# Fitting an antibody Fv to a SUMO-like surface

The surface this antibody covers is mostly loop, with a few strand and helix residues, and mixes charged side chains with hydrophobic ones. It belongs to a Neocallimastigaceae target described as a non-covalent complex between Ubc9 and Sumo1, of which the sequence here appears to be the SUMO-like part.

Target: MATIRIHVIGGDGIEIVVTMNRALPLKQLMDIYIEKTGNDKGKTRFLFEGQRLSPKQTPNELGMEDDETISVVVEQSGGH

Starting Fv: VH: QITLKESGPTLVKPTQTLTLTCTFSGFSLSTEDMSISWIRQPPGKALEWLASIYGKPKQNYNPSLKSRLTVTKDTSKNQVVLTMTNMDPVDTATYYCARGDPFIGMYWGQGTLVTVSS VL: DIQMTQSPSSLSTSVGDRVTITCRASQDFDDWIAWYQQKPGKAPKLLIYDARKLQSGVASRFSGSGSGTDFTFTISSLQPEDVATYFCQQTEDYPHTFGQGTKLEIK

Computed backbone of the complex, before any changes:
Amino acid sequence: MATIRIHVIGGDGIEIVVTMNRALPLKQLMDIYIEKTGNDKGKTRFLFEGQRLSPKQTPNELGMEDDETISVVVEQSGGH
Amino acid sequence: QITLKESGPTLVKPTQTLTLTCTFSGFSLSTEDMSISWIRQPPGKALEWLASIYGKPKQNYNPSLKSRLTVTKDTSKNQVVLTMTNMDPVDTATYYCARGDPFIGMYWGQGTLVTVSS
Amino acid sequence: DIQMTQSPSSLSTSVGDRVTITCRASQDFDDWIAWYQQKPGKAPKLLIYDARKLQSGVASRFSGSGSGTDFTFTISSLQPEDVATYFCQQTEDYPHTFGQGTKLEIK
């Protein structure tokens, strides 16, 4: 068991693929994406199926399967 | 600008099926990072989450009501529809649709009061 | 499920007083808590998110604090227009649960 392949995709089109132990927290995946993209950690949110993800959650707890996608959104200043 | 509005009957008889429509604008449900939720509030009582629907074909339901609830969407019309079967006077409430926001919580519709009585 | 226990259920106090309302979560979570104001016949209005961040356009007399399981909402100086029901909502896990609400009145 115990690895899962996850696609992490931001609105800028940057995609990384992370293979991780499905029982471990997503914090490592989030840190990898932030490091690689240079995004502001405090303004970046990771989403799965419309739900904001906590660094403490695991792929197992979320029921994730191989090749599923985590979406990344960045908080933008300014309104409509 | 994000807006949501609930529409449907305001009076329903016991045992009938309630159908409510949420019409929204200013966003699309075609992405997996957005959801529409149905929430109700009986007069003078706490808010109760009923169901959520996403851009992908997935729904989540309040377990205590799951057998009575169905949520569907029509993305071409920017609509989400709640169906609740076997209505009872205890289901009298204001029904809201709301859109989840990953940063600040929910954008709420104005709500529609549904009264269930003979 | 994360349960939110809010207290007090009602509060009657004077204009200018400091108001404190608390919500306690049944388990530790990431401070993803929102505070809402709701007036009769109206949809809830968001005041505070992520435990302490003030929503745009909301008066500075409203604030939030806390972490882990214990969260506090404060009105520093009560105004007549603040008469409403206030409640918290956790947004970390489904179902996104709400506190029972606190009805705030002026003496």
């Amino acid at each position: 068991m115990a690895t899962i392949r996850i696609h992490v995709i931001g609105g800028d089109g940057i995609e990384i693929v992370v293979t991780m132990n499905r029982a471990l927290p997503l914090k490592q995946l989030m840190d990898i994406y932030i490091e690689k993209t240079g995004n502001d950690k405090g303004k970046t949110r990771f989403l799965f199926e419309g739900q904001r993800l906590s660094p403490k959650q695991t792929p197992n707890e979320l029921g994730m399967e191989d090749d599923e996608t985590i979406s990344v959104v960045v908080e933008q200043s300014g309104g409509h | 600008q994000i807006t949501l509005k609930e529409s449907g009957p305001t009076l329903v008889k016991p045992t009938q099926t309630l159908t409510l429509t949420c019409t929204f604008s200013g966003f699309s449900l075609s992405t997996e990072d957005m959801s529409i939720s149905w929430i109700r509030q009986p007069p003078g009582k706490a808010l109760e989450w009923l169901a959520s629907i996403y851009g992908k074909p997935k729904q989540n339901y309040n377990p205590s009501l799951k057998s009575r609830l169905t949520v569907t969407k029509d993305t071409s019309k920017n609509q989400v529809v709640l169906t609740m079967t076997n209505m009872d006077p205890v289901d009298t409430a204001t029904y809201y649709c709301a859109r989840g926001d990953p940063f600040i919580g929910m954008y709420w519709g104005q709500g529609t009061l549904v009264t269930v009585s003979s | 499920d994360i349960q939110m226990t809010q207290s007090p259920s009602s509060l009657s106090t004077s204009v200018g007083d400091r108001v404190t309302i608390t919500c306690r979560a049944s388990q530790d979570f990431d401070d993803w808590i929102a505070w809402y104001q709701q007036k009769p016949g109206k949809a809830p209005k968001l005041l505070i998110y992520d435990a302490r961040k003030l929503q745009s356009g909301v008066a500075s007399r409203f604030s939030g604090s806390g972490s882990g399981t214990d969260f506090t909402f404060t009105i520093s100086s009560l105004q007549p227009e603040d008469v409403a029901t206030y409640f918290c909502q956790q947004t970390e896990d489904y179902p996104h649960t709400f506190g029972q609400g606190t009805k705030l009145e002026i003496k």

Nothing has been tested at the bench, so all structures and effects on binding are a model's predictions. Binder residues carry H: or L: for the heavy or light chain, and target residues have no prefix. Numbering runs sequentially along each chain and follows no antibody scheme.

## The CDR aromatics and their neighbours

Each design is built on the best design so far and compared with it. Initially that is the starting Fv, which the model cannot place reliably on the target.

Design 1 combines H:D33L, H:Y54G and L:D50F, and is predicted to diminish binding. Two acids become hydrophobic and CDR-H2 loses a ring. Neither version has a dependable pose, so contacts cannot explain the result.

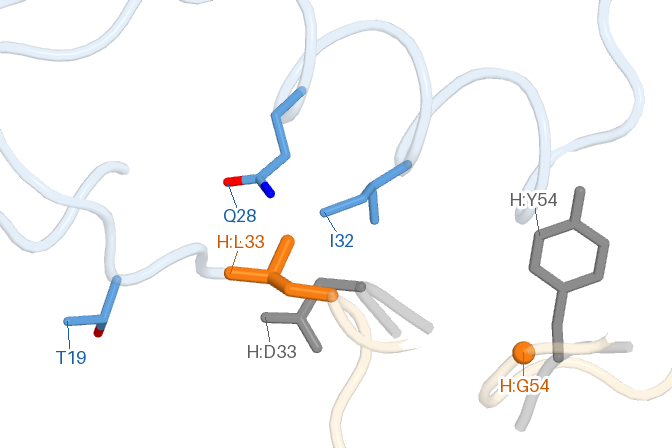
H:D33L and H:Y54G near target T19, Q28 and I32, with old side chains overlaid in gray, new ones in orange and target residues in blue. Each close-up shows one of several predicted models, with close polar atoms joined by dashes; only those that persist from model to model count as bonds in the text.

Design 2 tries H:D33V, H:K58H, H:P102R and H:F103D. It is inferior by the score. CDR-H3 trades a rigid proline and an aromatic for two charges, and its placement remains uncertain.

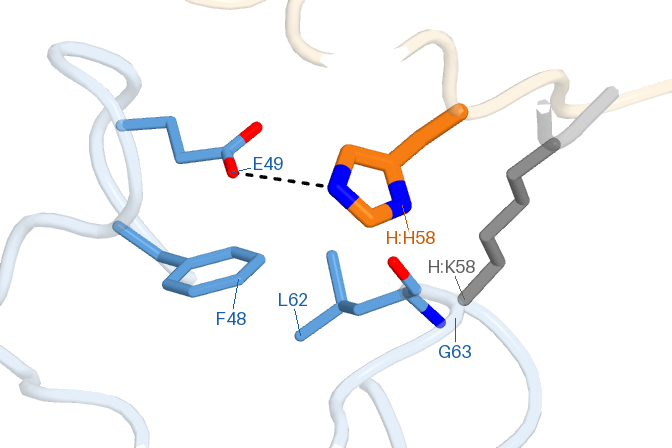
H:K58H with target F48, E49, L62 and G63.

With H:Y54R, H:P102N and H:F103R, design 3 is also predicted to diminish binding. Flexible arginines replace two rings, possibly removing useful packing surface, although there is no trustworthy pose to check.

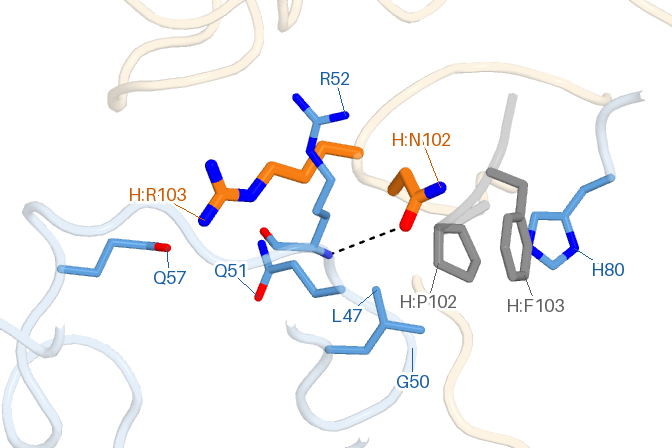
H:F103R and H:P102N beside target L47, G50, Q51 and R52.

Design 4 makes H:D33Y, H:F103Q and L:W32D, and scores as inferior to the start. CDR-H1 gains an aromatic while CDR-H3 and CDR-L1 each lose one, and the Fv still finds no definite site.

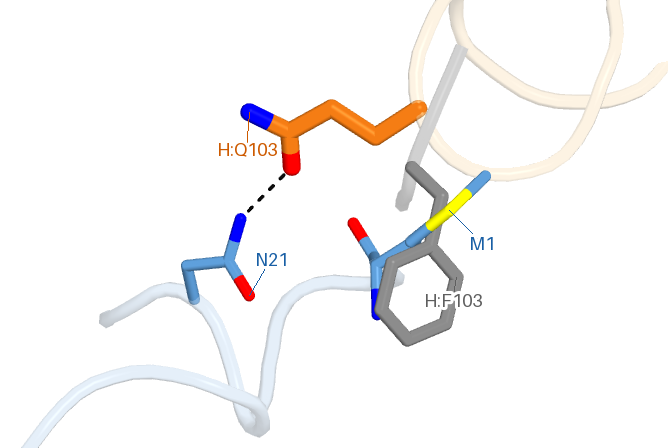
H:F103Q with target M1 and N21.

In design 5, H:E32K, H:Y54E and H:F103R together are predicted to diminish binding. Charge shifts in all three heavy-chain loops, but no salt bridge can be assigned with confidence.

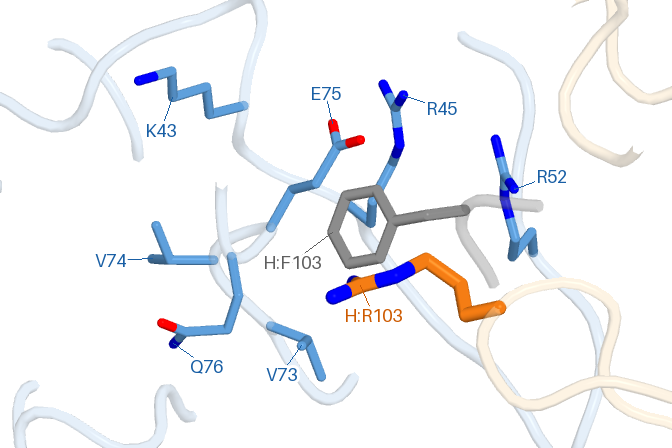
H:F103R among target R45, R52, V73 and E75.

Design 6 brings H:E32L, H:F103N, L:D30Y and L:W32N, and comes out inferior by the score. As in design 4, polar side chains replace both H:F103 and L:W32, and the docking stays unresolved.

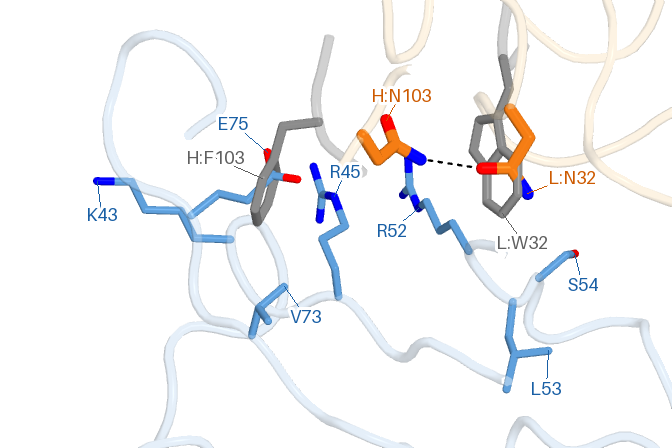
H:F103N and L:W32N near target R45, R52, S54 and V73.

Design 7 pairs H:M34T with H:Y54N and leaves predicted binding about the same. Two smaller polar residues produce no clear pose, and the starting Fv remains the best design so far.

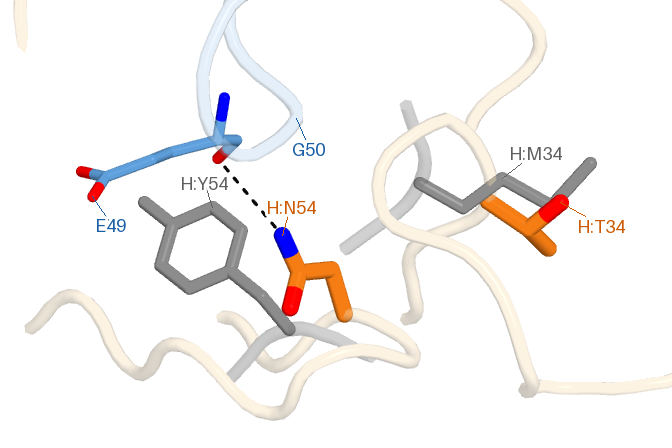
H:Y54N and H:M34T with target E49 and G50.

Design 8 pairs L:W32F with L:K53I and is predicted to boost binding, so both changes are carried forward. The Fv now has a well-defined pose. L:F32 lies against R52, L53 and S54, while L:I53 only grazes R45.

Phenylalanine may fit this stretch of loop better than the bulkier tryptophan, while keeping a flat face that aspartate and asparagine lack. Removing the lysine may also ease repulsion near R45 and R52, which both form salt bridges with L:D50. Neither change is tested alone, so the gain belongs to the pair.

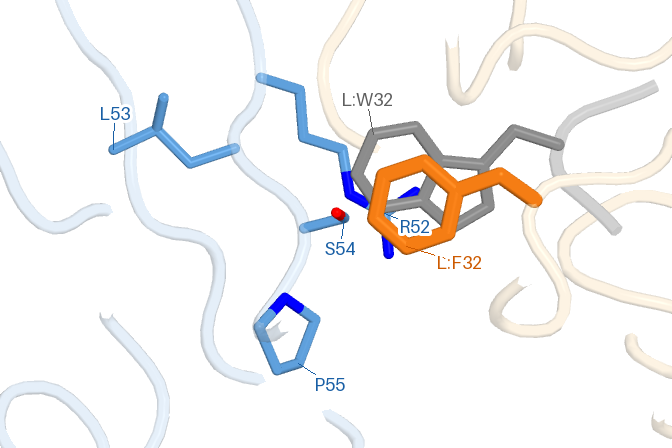
L:W32F beside target R52, L53, S54 and P55.

## Along the target loop from E49 to K56

Design 9 adds H:G55S, H:F103P and H:M106N, and is inferior to design 8 by the score. Beforehand, H:G55 makes a backbone-to-backbone hydrogen bond with E49, H:F103 rests on R45, V73, V74 and E75, and H:M106 has no consistent contact. Afterwards the pose is uncertain. Proline probably cannot cover the same surface as the phenyl ring, though the other changes may contribute.

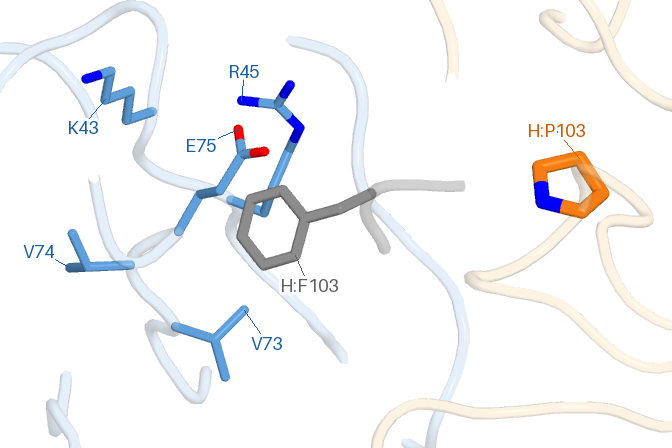
H:F103P overlaid on the earlier pose, with target R45, V73, V74 and E75.

Design 10, with H:Y54W, L:D50R and L:Y94I, is predicted to diminish binding sharply. In design 8, H:Y54 lies against E49 and Q51 and hydrogen bonds to the latter, L:Y94 also touches Q51, and L:D50 pairs with R45 and R52. The variant has no reliable placement. Putting an arginine where an acid faces two target arginines is a likely cause, but it is not isolated.

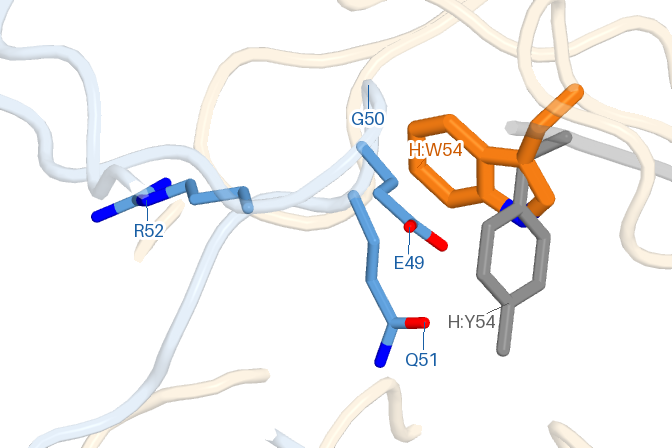
H:Y54W overlaid on the earlier pose, with target E49, G50, Q51 and R52.

Design 11 carries H:Y54K, H:F103L and L:D30I, and the score rates it far inferior. The changes remove the tyrosine that bonds to Q51, the ring over R45 and V73, and an aspartate lying against P55 and K56. No clear pose survives. Leucine keeps H:103 hydrophobic, so either shape matters there or the damage comes from the other two positions.

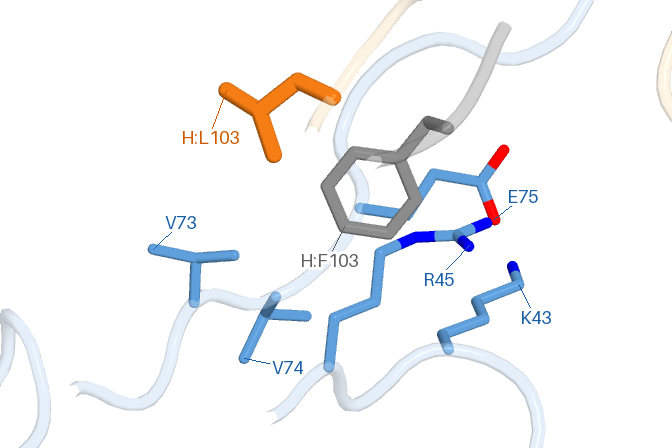
H:F103L near target K43, R45, V73 and E75.

Design 12 introduces H:S35N, H:G55S, L:F29I and L:Y94R. It is superior by the score and becomes the best design so far. H:N35 sits against Q51, replacing the serine's backbone hydrogen bond with G50, and L:R94 hydrogen bonds to Q51 where the tyrosine only touched it. Polar partners plausibly suit this glutamine, whose amide both donates and accepts hydrogen bonds. H:S55 gives up the backbone bond to E49, and L:I29 loses a marginal contact with K56.

The pose also shifts. H:F103 reaches L47, H:I104 meets G50 and L:D31 gains a salt bridge with R52, while H:P102 leaves R45 and V73. The benefit may come from this rearrangement as a whole. H:G55S also appears in the inferior design 9, which shows how little a group's outcome says about one member.

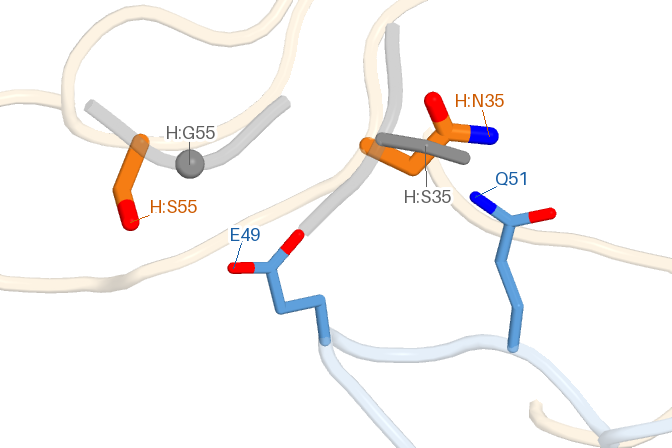
H:S35N and H:G55S with target E49 and Q51, the old binder overlaid on the new pose.

## Around target R45 and R52

Design 13 applies H:D101L, L:D30S, L:F32L and L:Y49R, which are predicted to diminish binding greatly relative to design 12. There, H:D101 touches Q51 and hydrogen bonds to the R52 backbone, and L:F32 spans R52 through P55. L:D30 only brushes P55, and L:Y49 has no lasting contact. Leucine side chains supply neither a hydrogen bond nor an aromatic face, which may be why the pose becomes unreliable.

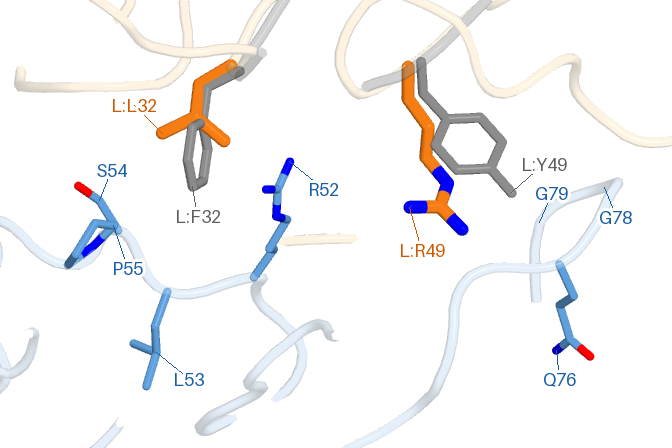
L:F32L and L:Y49R on the earlier pose, with target R52 through P55, Q76 and G79.

For design 14 the changes are H:N35F, H:Y54I, H:F103E and L:F32Y, and the result is far inferior by the score. They alter the residues touching Q51 and E49, along with both phenylalanines that meet R52, and the model no longer settles on a pose. Glutamate at H:103 could in principle pair with R45 or R52, but it would also bring a charge against L47 and V73. Whether the added hydroxyl at L:32 matters cannot be separated out.

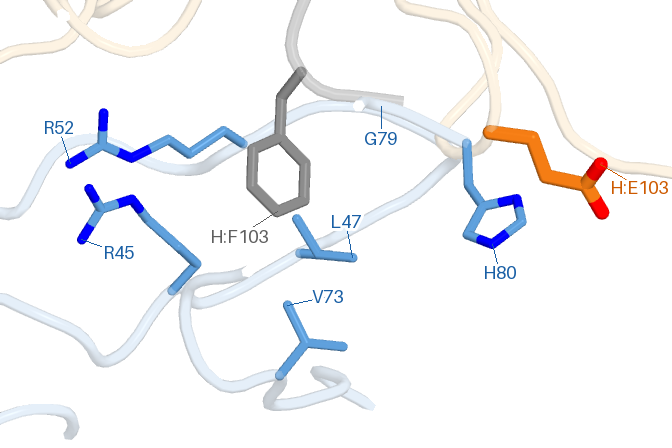
H:F103E on the earlier pose, among target R45, L47, R52 and V73.

Design 15 combines H:D101N, H:F103G, L:D31W and L:R52T, and is predicted to diminish binding severely. The side chains behind two salt bridges go, L:D31 to R52 and L:R52 to E75, along with the ring over L47 and V73 and the charge at H:101. Threonine should relieve the repulsion between L:R52 and target R45, but any such benefit seems outweighed, and the placement is uncertain.

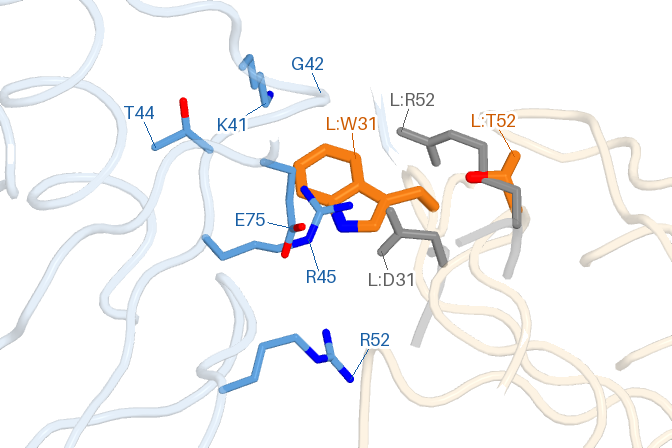
L:D31W and L:R52T near target T44, R45, R52 and E75.

Design 16 uses H:I104A, L:D31Y, L:Y49L and L:E92D. By the score it is far inferior. Again the acid at L:31 that pairs with R52 is removed. Alanine may fall short of G50, which H:I104 touches, and aspartate may be too short to keep the hydrogen bond from L:E92 to S54. Without a dependable new pose, these remain inferences.

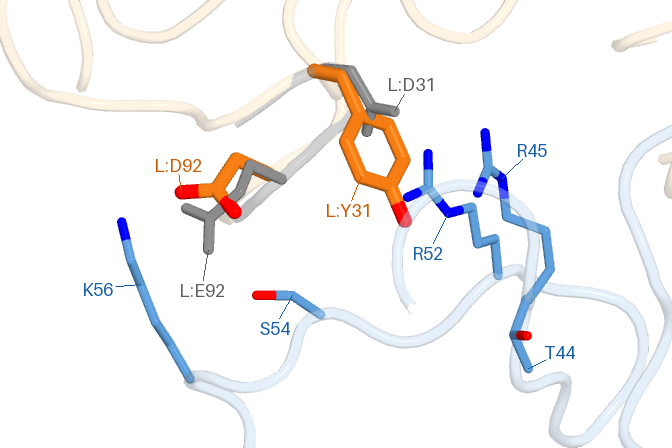
L:E92D and L:D31Y on the earlier pose, with target R45, R52, S54 and K56.

## Across the site from P55 to E68

Design 17 makes L:D28N, L:F32M and L:S56E, and is predicted to diminish binding. L:N28 keeps the backbone hydrogen bond to K56, and L:56 makes no regular contact before or after. L:M32 still touches R52 and S54 but loses L53 and P55. That points to the methionine, whose narrow chain seems to cover less of the loop than a ring, although the three changes are scored together.

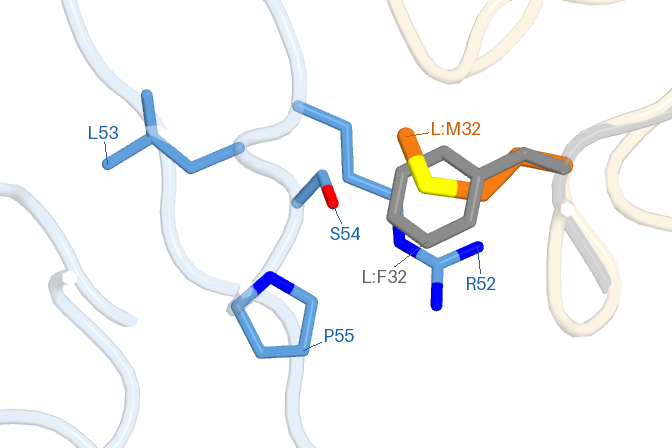
L:F32M beside target R52, L53, S54 and P55.

Design 18 makes H:K58R, H:G100M and H:P102Y, and is predicted to boost binding greatly over design 12, so all three are kept. H:R58 retains the lysine's salt bridges with E49 and E68 and its hydrogen bond to the G63 backbone, while its packing moves from E49 to F48 and G63. H:M100 gains a hydrogen bond to Q51 through its backbone, so the methionine may act on loop shape.

Where H:P102 has no persistent contact, H:Y102 lies against R45, L47, R52 and H80, hydrogen bonds to R45 and pairs its backbone with that of G50. Tyrosine's ring and hydroxyl plausibly suit this partly hydrophobic, partly charged patch. In exchange, H:F103 leaves R45, H:I104 leaves G50 and L:R94 loses its bond to Q51. The tyrosine shows the most obvious new contacts, but its share of the gain is unknown.

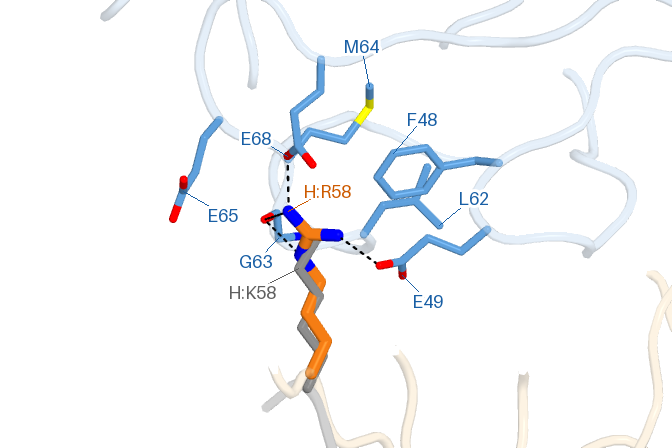
H:K58R with target F48, E49, G63 and E68.

## The whole interface

Design 18 is the best overall, far superior to the start by the score and with a confidently predicted interface. It carries H:S35N, H:G55S, H:K58R, H:G100M, H:P102Y, L:F29I, L:W32F, L:K53I and L:Y94R.

Final Fv: VH: QITLKESGPTLVKPTQTLTLTCTFSGFSLSTEDMNISWIRQPPGKALEWLASIYSKPRQNYNPSLKSRLTVTKDTSKNQVVLTMTNMDPVDTATYYCARMDYFIGMYWGQGTLVTVSS VL: DIQMTQSPSSLSTSVGDRVTITCRASQDIDDFIAWYQQKPGKAPKLLIYDARILQSGVASRFSGSGSGTDFTFTISSLQPEDVATYFCQQTEDRPHTFGQGTKLEIK

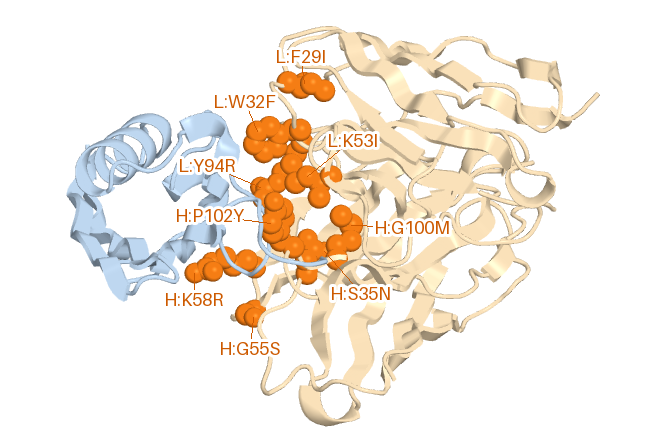
The final complex, with the target in pale blue, the binder in pale orange and side chains that differ from the start as orange spheres.

The predictions favor aromatic rings at the centre of the site: tyrosine at H:102 against R45, L47 and R52, phenylalanine at H:103 over L47 and V73, and phenylalanine at L:32 along R52 through P55. Nearby, Q51 is met by H:N35, H:Y54 and the backbone of H:M100.

Around those rings they favor charges matched to each patch. Acids at L:31 and L:50 pair with R45 and R52, and glutamate at L:92 reaches S54 and K56. On the acidic side, H:K56 pairs with E68 and H:R58 with both E49 and E68, while L:R52 pairs with E75.

The changes to avoid, as far as grouped changes can show, are removing or reversing the acids that face the target's arginines, replacing H:D101, and swapping out the phenylalanines at H:103 or L:32, even for other hydrophobic residues. The predictions favor keeping those contacts and adding to them from positions that touch little of the target.